Minibinder design against a DUF922 domain-containing protein

The target is a DUF922 domain-containing protein from Pseudomonadota, and the sequence used may be a single domain of it. The site consists of exposed β-strand surface and a neighbouring helix. All structures and outcomes here are model predictions, untested by experiment.

Target sequence: MMMNMLLIAGLALGGAVASDGALEHRVQLDHHSGPVAVRYSADVGVAHKQIGAVTTGGRPSTLRCVWSANVTIHREARGSSGTTLARSAGRDGVIEGSRPGWCSANRAAIAQEVAARRDAVRDHLQAVVQEDHGQLRRELDGLHSETRTG

Starting binder, 65 residues: MTAKEFKARARRLARRLRRRLGARDYDLDFFFYEDDDYYYFYFYVYFYDDDGRYRYFGYYARARR

Co-folded model of the target and the binder:
């Protein structure tokens, strides 16, 4: 199993989170350590794989660009006293397809197909948000020791 | 909080999060770091789910010393 760069790039730097408003949800949650600002977002990445052969002599080429869309759900929680929690959960191949020809020639068309599936990504994000409140509270509880007052 | 206390809490949290993923055969990375102001905790799990799809889970926590 390959430890790939997807996880580190998607989580540790907070970097590639899209600014597309439709794939983002913000809430503020109560916690006994203080209010917690939470941002959920979804990032859609596309992987391409060139397969097939180029032919000569007028024969049809067998080139195909196989592609998959991967979805990563990010949650960033900023709590009291500088506490920050971030998590990323990703799934490969949520959407898959192929197109004849070179991947380089198909990038825009593939991006269009992925963009047309935005509702499914939004629905998934909303399901995650709905289910996450209790888990976030448990994470905050596990990392705070400051909730007892004399 | 102390570094020792934070590490213990981070390990317990990572264990709970890993269990919630339900993965039986997985790869795991864990990293702890500190500087003058903060403690940092990173935790990563990689596995295939019941449908055979590759999954990953990444986690980051920062807390003030």
């Amino acid at each position: 199993m390959m430890m790939n760069m997807l996880l580190i790039a998607g989580l540790a730097l907070g970097g590639a989170v899209a600014s597309d408003g439709a794939l983002e949800h913000r809430v503020q949650l109560d916690h006994h350590s203080g209010p917690v600002a939470v941002r959920y977002s979804a990032d859609v990445g596309v992987a391409h794989k060139q397969i097939g052969a180029v032919t000569t002599g007028g024969r049809p080429s067998t080139l195909r660009c196989v592609w998959s869309a991967n979805v990563t759900i990010h949650r960033e929680a900023r709590g009291s006293s500088g506490t920050t929690l971030a998590r990323s959960a990703g799934r490969d191949g949520v959407i898959e397809g192929s197109r004849p020809g070179w991947c380089s020639a198909n990038r825009a068309a593939i991006a269009q197909e992925v963009a047309a599936r935005r509702d499914a990504v939004r629905d998934h994000l909303q399901a995650v948000v709905q289910e996450d409140h209790g888990q976030l509270r448990r994470e905050l509880d596990g990392l705070h020791s400051e909730t007892r007052t004399g | 909080m102390t570094a020792k206390e934070f590490k213990a809490r981070a390990r317990r949290l990572a264990r709970r999060l890993r269990r919630r993923l339900g993965a039986r055969d997985y790869d795991l990375d864990f990293f702890f770091y500190e500087d003058d102001d903060y403690y940092y905790f990173y935790f990563y799990v990689y596995f295939y789910d019941d449908d055979g799809r590759y999954r990953y889970f990444g986690y980051y926590a920062r807390a003030r010393r």

At the start, the binder's third strand pairs with the target's strand from Thr84 to Asp92, while its first helix lies against the target's Glu139 and Leu143. Each step modifies the running best, initially this design, and is compared with it.

Step 1 puts arginine in place of the binder's Tyr59, which rests on the target's Arg87 and Glu139 and hydrogen bonds to the latter. The result is a large predicted loss, and the substitution is dropped. No reliable binding arrangement emerges. Arginine could pair with Glu139, but it probably fills the space poorly and repels Arg87.

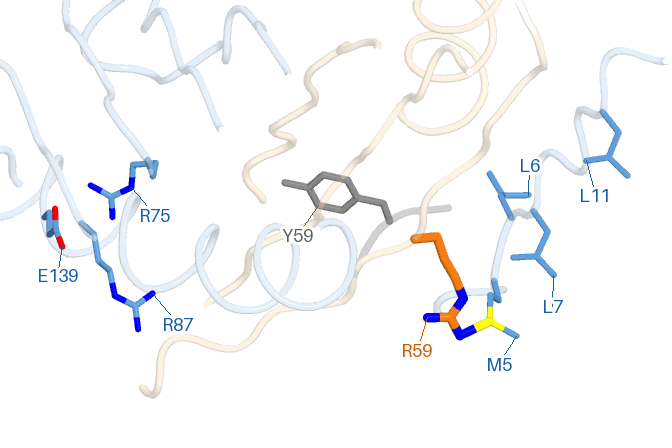
Arginine in place of Tyr59 near the target's Arg75, Arg87 and Glu139, with the old side chain gray, the new one orange and target residues blue. In every panel, a dashed line is a polar contact in that particular model; the description keeps to bonds found in a majority of the models.

Step 2 tries methionine in place of the binder's Arg9, a helix residue that touches the target's Leu143 and hydrogen bonds to the backbone of Gly142 and His144. Computed binding goes down sharply, so arginine stays. The model cannot place this binder with confidence, perhaps because methionine has no hydrogen bond donor to offer the end of the target's helix.

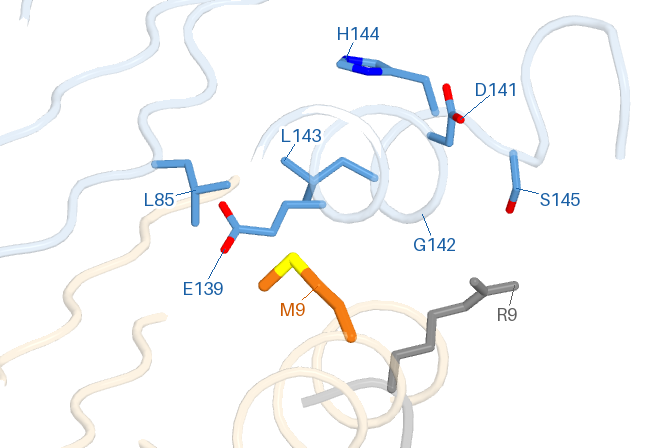
Methionine in place of Arg9, with the target's Gly142, Leu143 and His144.

Step 3 tests tyrosine in place of the binder's Arg55, on the third strand, which lies against the target's Arg91 despite their like charges. The predicted effect is strongly negative, and the variant is set aside. Its docking is uncertain. Removing a repulsion might have been expected to help, and the contacts do not explain the loss.

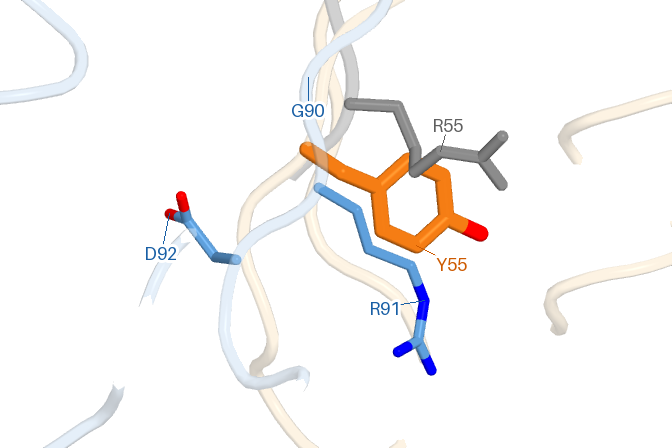
Tyrosine in place of Arg55, beside the target's Gly90, Arg91 and Asp92.

Step 4 combines methionine in place of Glu5 with isoleucine in place of Leu17, both in the binder's first helix. Glu5 has no lasting target contact, and Leu17 only grazes the target's Gln135 and Glu139. The pair gives a predicted loss and is discarded. Neither new residue holds a contact. The binder's Tyr59 gains a hydrogen bond to the target's Arg87, but its Tyr54, Arg62 and Arg64 lose bonds to the target's backbone, suggesting that the paired strand loosens at both ends.

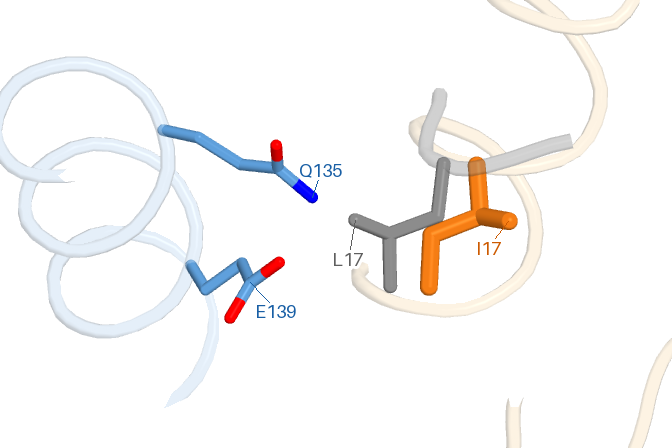
Isoleucine in place of Leu17, with the target's Gln135 and Glu139.

Step 5 introduces alanine in place of Leu13 and glutamate in place of Tyr60. The binder's Leu13 sits against Glu139 and Leu143 of the target's helix, while its Tyr60 covers the target's Thr84 and Ala86 and pairs with the Ala86 backbone. This is predicted to be very damaging and is not kept. No dependable complex is modelled. Both substitutions remove nonpolar surface, a plausible cause, but their effects cannot be separated.

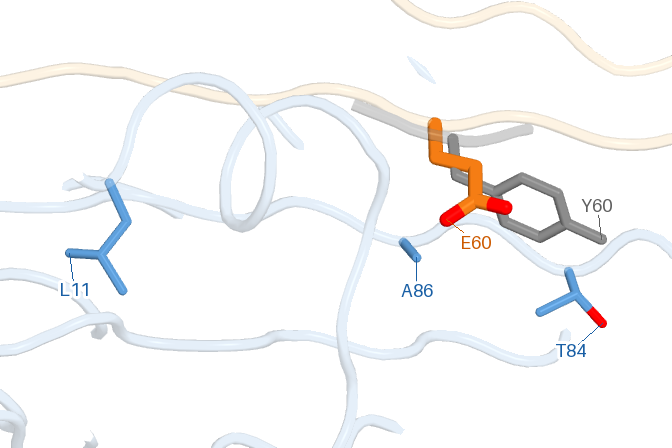
Glutamate in place of Tyr60, near the target's Leu11, Thr84 and Ala86.

Step 6 puts phenylalanine in place of the binder's Tyr59, removing just the hydroxyl that bonds to the target's Glu139. Computed binding falls steeply, and tyrosine remains. The binder's placement again becomes unreliable. Together with the arginine result, this suggests that the position needs both the ring and its hydroxyl.

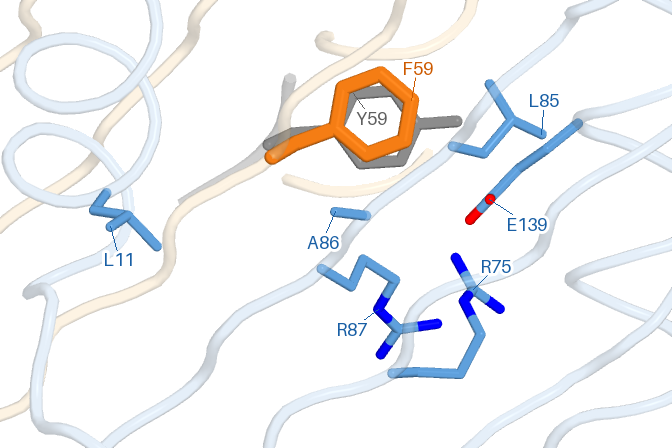
Phenylalanine in place of Tyr59, among the target's Leu85, Arg87 and Glu139.

Step 7 tries isoleucine in place of the binder's terminal Met1, which brushes the target's Leu143 and Ser145. The predicted effect is negative, leaving the running best unchanged. Isoleucine makes no persistent contact, and the binder's Arg62 and Arg64 lose their hydrogen bonds to the backbone of the target's Gly82 and Ser81. How a terminal substitution disturbs these is unclear.

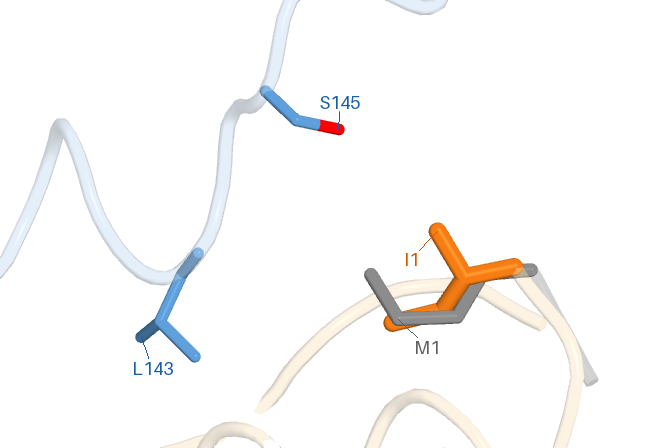
Isoleucine in place of Met1, with the target's Leu143 and Ser145.

Step 8 pairs isoleucine in place of Leu17, the binder's light contact with the target's Gln135 and Glu139, with lysine in place of Arg53. That third-strand arginine forms a salt bridge with the target's Glu96 and a hydrogen bond to the Gly93 backbone. The outcome is a predicted gain, and both substitutions enter the running best. Ile17 has no stable target contact, while Lys53 now leans on the target's Arg91. Since Ile17 also appeared in a losing pair, lysine is a tempting explanation, but neither is tested alone.

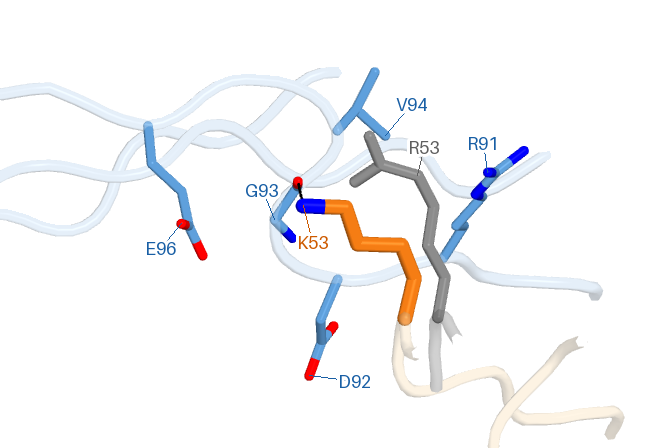
Lysine in place of Arg53, near the target's Arg91, Gly93 and Glu96.

Step 9 tests glutamate in place of the binder's Asp29, a loop residue with no regular target contact. The substitution is predicted to be tolerated but brings no clear benefit, so it is not adopted. The longer side chain just reaches the target's Met3 and Asn4, probably too lightly to matter.

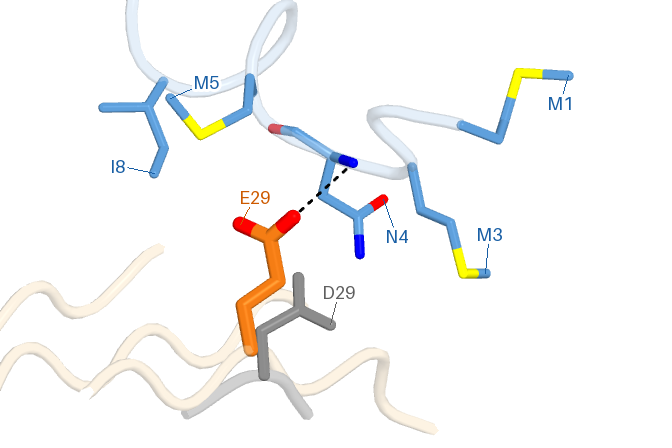
Glutamate in place of Asp29, near the target's Met3 and Asn4.

Step 10 puts proline in place of the binder's Ala61, a third-strand residue in faint contact with the target's Thr84, Leu85 and Leu143. A large predicted loss follows, and alanine is retained. The binder docks differently, with Pro61 making no sustained contact. Proline lacks an amide hydrogen and restricts the backbone, so it likely distorts the pairing strand.

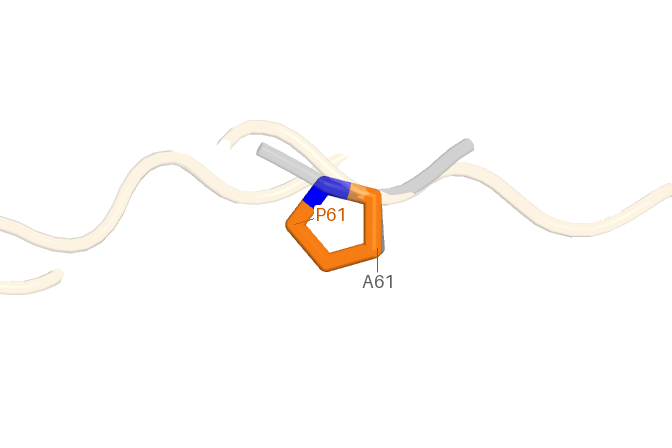
Proline in place of Ala61, with the previous binder superimposed and no target residue near enough to draw.

Step 11 tries isoleucine in place of the binder's Arg18, a first-helix residue with no consistent target contact. Computed binding goes up, and this becomes the running best. Ile18 does not engage the target either, so contacts cannot account for the gain. An effect on the binder's own packing or charge is possible.

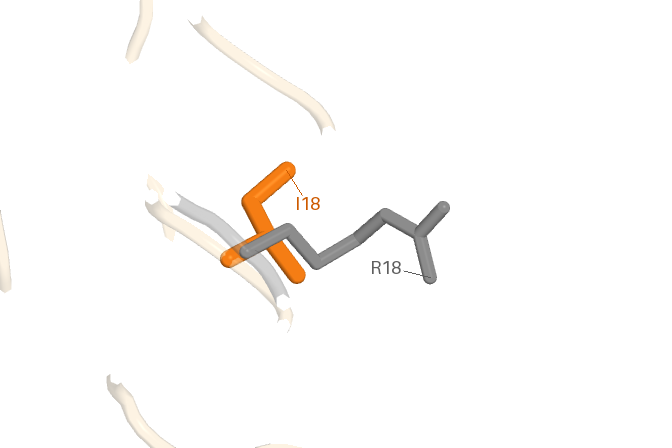
Isoleucine in place of Arg18, with no target residue within drawing range.

Step 12 tests phenylalanine in place of the binder's Tyr60, which lies over the target's Thr84 and Ala86. The predicted effect is neutral, and the running best stands. Phenylalanine preserves that packing and the backbone pairing with Ala86, so the hydroxyl seems dispensable here, unlike at position 59.

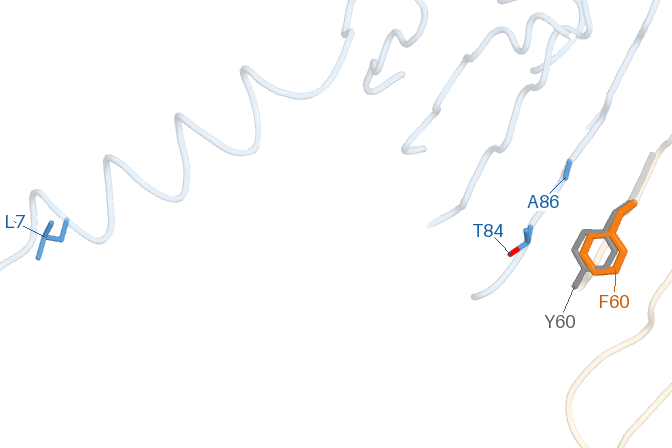
Phenylalanine in place of Tyr60, with the target's Leu7, Thr84 and Ala86.

Step 13 combines leucine in place of Tyr54 with histidine in place of Tyr59. The binder's Tyr54 touches the target's Asp92 and pairs with its backbone, while Tyr59 spans the target's Arg87 and Glu139. The combination is predicted to be severely damaging and is abandoned. The model settles on no trustworthy arrangement. Histidine may be too short to reproduce tyrosine's hydrogen bond, consistent with the earlier losses at 59, but leucine could also contribute.

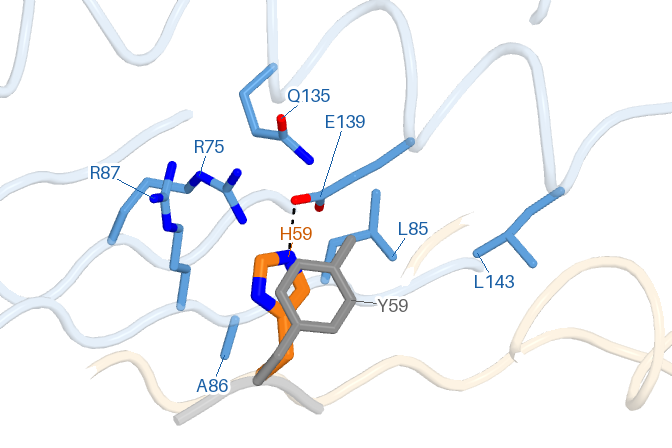
Histidine in place of Tyr59, near the target's Arg87, Glu139 and Leu143.

Step 14 puts arginine in place of the binder's Tyr54, the strand partner of the target's Asp92. This is predicted to be advantageous and is carried forward. Arg54 keeps the backbone pairing and packing and adds a salt bridge to Asp92, the likely source of the gain. Nearby, the binder's Tyr56 picks up a hydrogen bond to the target's Asn70 and renews its packing against Thr72.

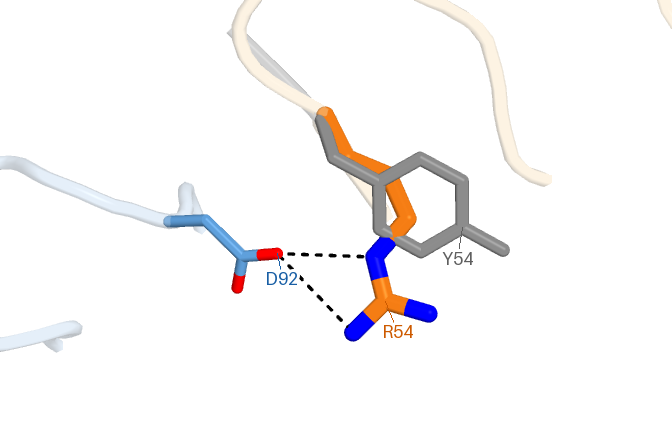
Arginine in place of Tyr54, beside the target's Asp92.

Step 15 tries phenylalanine in place of the binder's Tyr60, over the target's Thr84 and Ala86, now with Arg54 present. Computed binding stays about level, and the substitution is not taken up. Phe60 retains its packing and backbone pairing with Ala86, which apparently suffice even though the Thr84 contact fades.

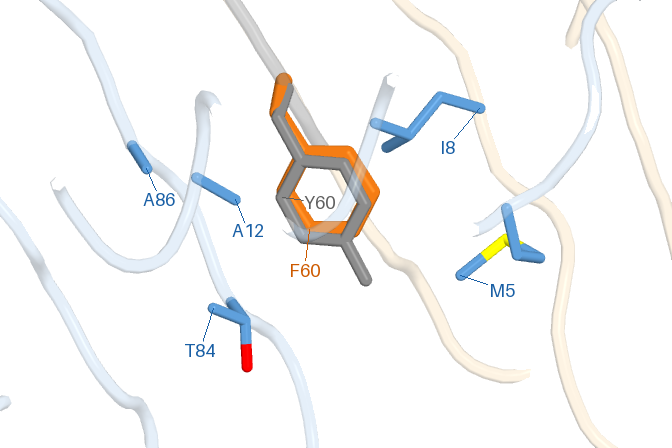
Phenylalanine in place of Tyr60, with the target's Ile8, Thr84 and Ala86.

Step 16 joins glutamate in place of Arg16, a binder helix residue without a settled target contact, to phenylalanine in place of Tyr60, the ring over the target's Thr84 and Ala86. The pair is predicted to be tolerated, with no real gain, and is left out. Glu16 stays clear of the target, and Phe60 keeps tyrosine's contacts. The binder's Tyr44 gains contact with the target's Leu11 while its Arg20 loses a hydrogen bond to Gln135, changes that may offset each other.

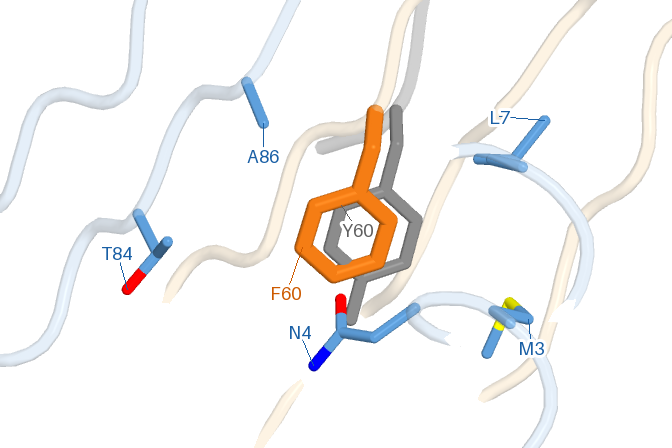
Phenylalanine in place of Tyr60, with the target's Asn4, Leu7, Thr84 and Ala86.

The overall best is the design from step 14, carrying Ile17, Ile18, Lys53 and Arg54. It shows a large predicted gain over the start, with a confidently modelled interface.

Final binder: MTAKEFKARARRLARRIIRRLGARDYDLDFFFYEDDDYYYFYFYVYFYDDDGKRRYFGYYARARR

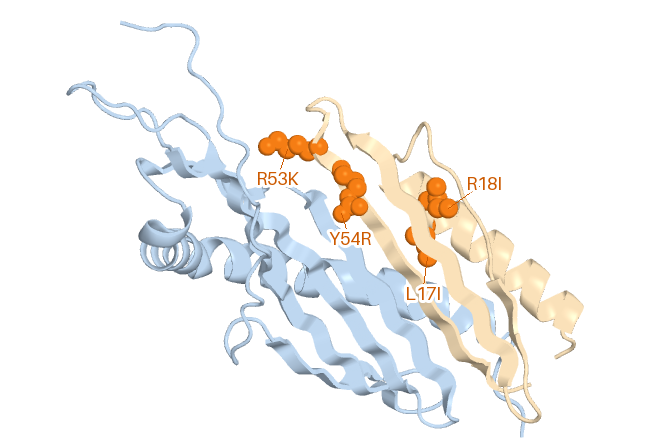
The whole final complex, with the target pale blue, the binder pale orange and side chains that differ from the start as orange spheres.

The predictions favor an unbroken, proline-free binder strand whose residues 54, 56, 58, 60 and 62 pair with the target's Asp92, Gly90, Ser88, Ala86 and Thr84. Along it, they favor tyrosine at 59, between the target's Arg87 and Glu139, and an aromatic ring at 60, with or without a hydroxyl. The binder's Tyr56 adds hydrogen bonds to the target's Asn70 and Thr72. Charges are complementary at one end of the final model: the binder's Arg54 meets Asp92, Lys53 meets Glu96, and Asp49 and Asp51 meet Arg91. On the helix side, the binder's nonpolar Phe6 and Leu13 cover the target's Leu143.

The predictions argue against arginine or phenylalanine at binder position 59, proline at 61, and stripping nonpolar surface from 13 and 60 together. They also favor keeping the binder's Met1, Arg9 and Arg55 over the replacements tried, although Met1 and Arg9 are not among the final model's main contacts and Arg55 faces a like charge.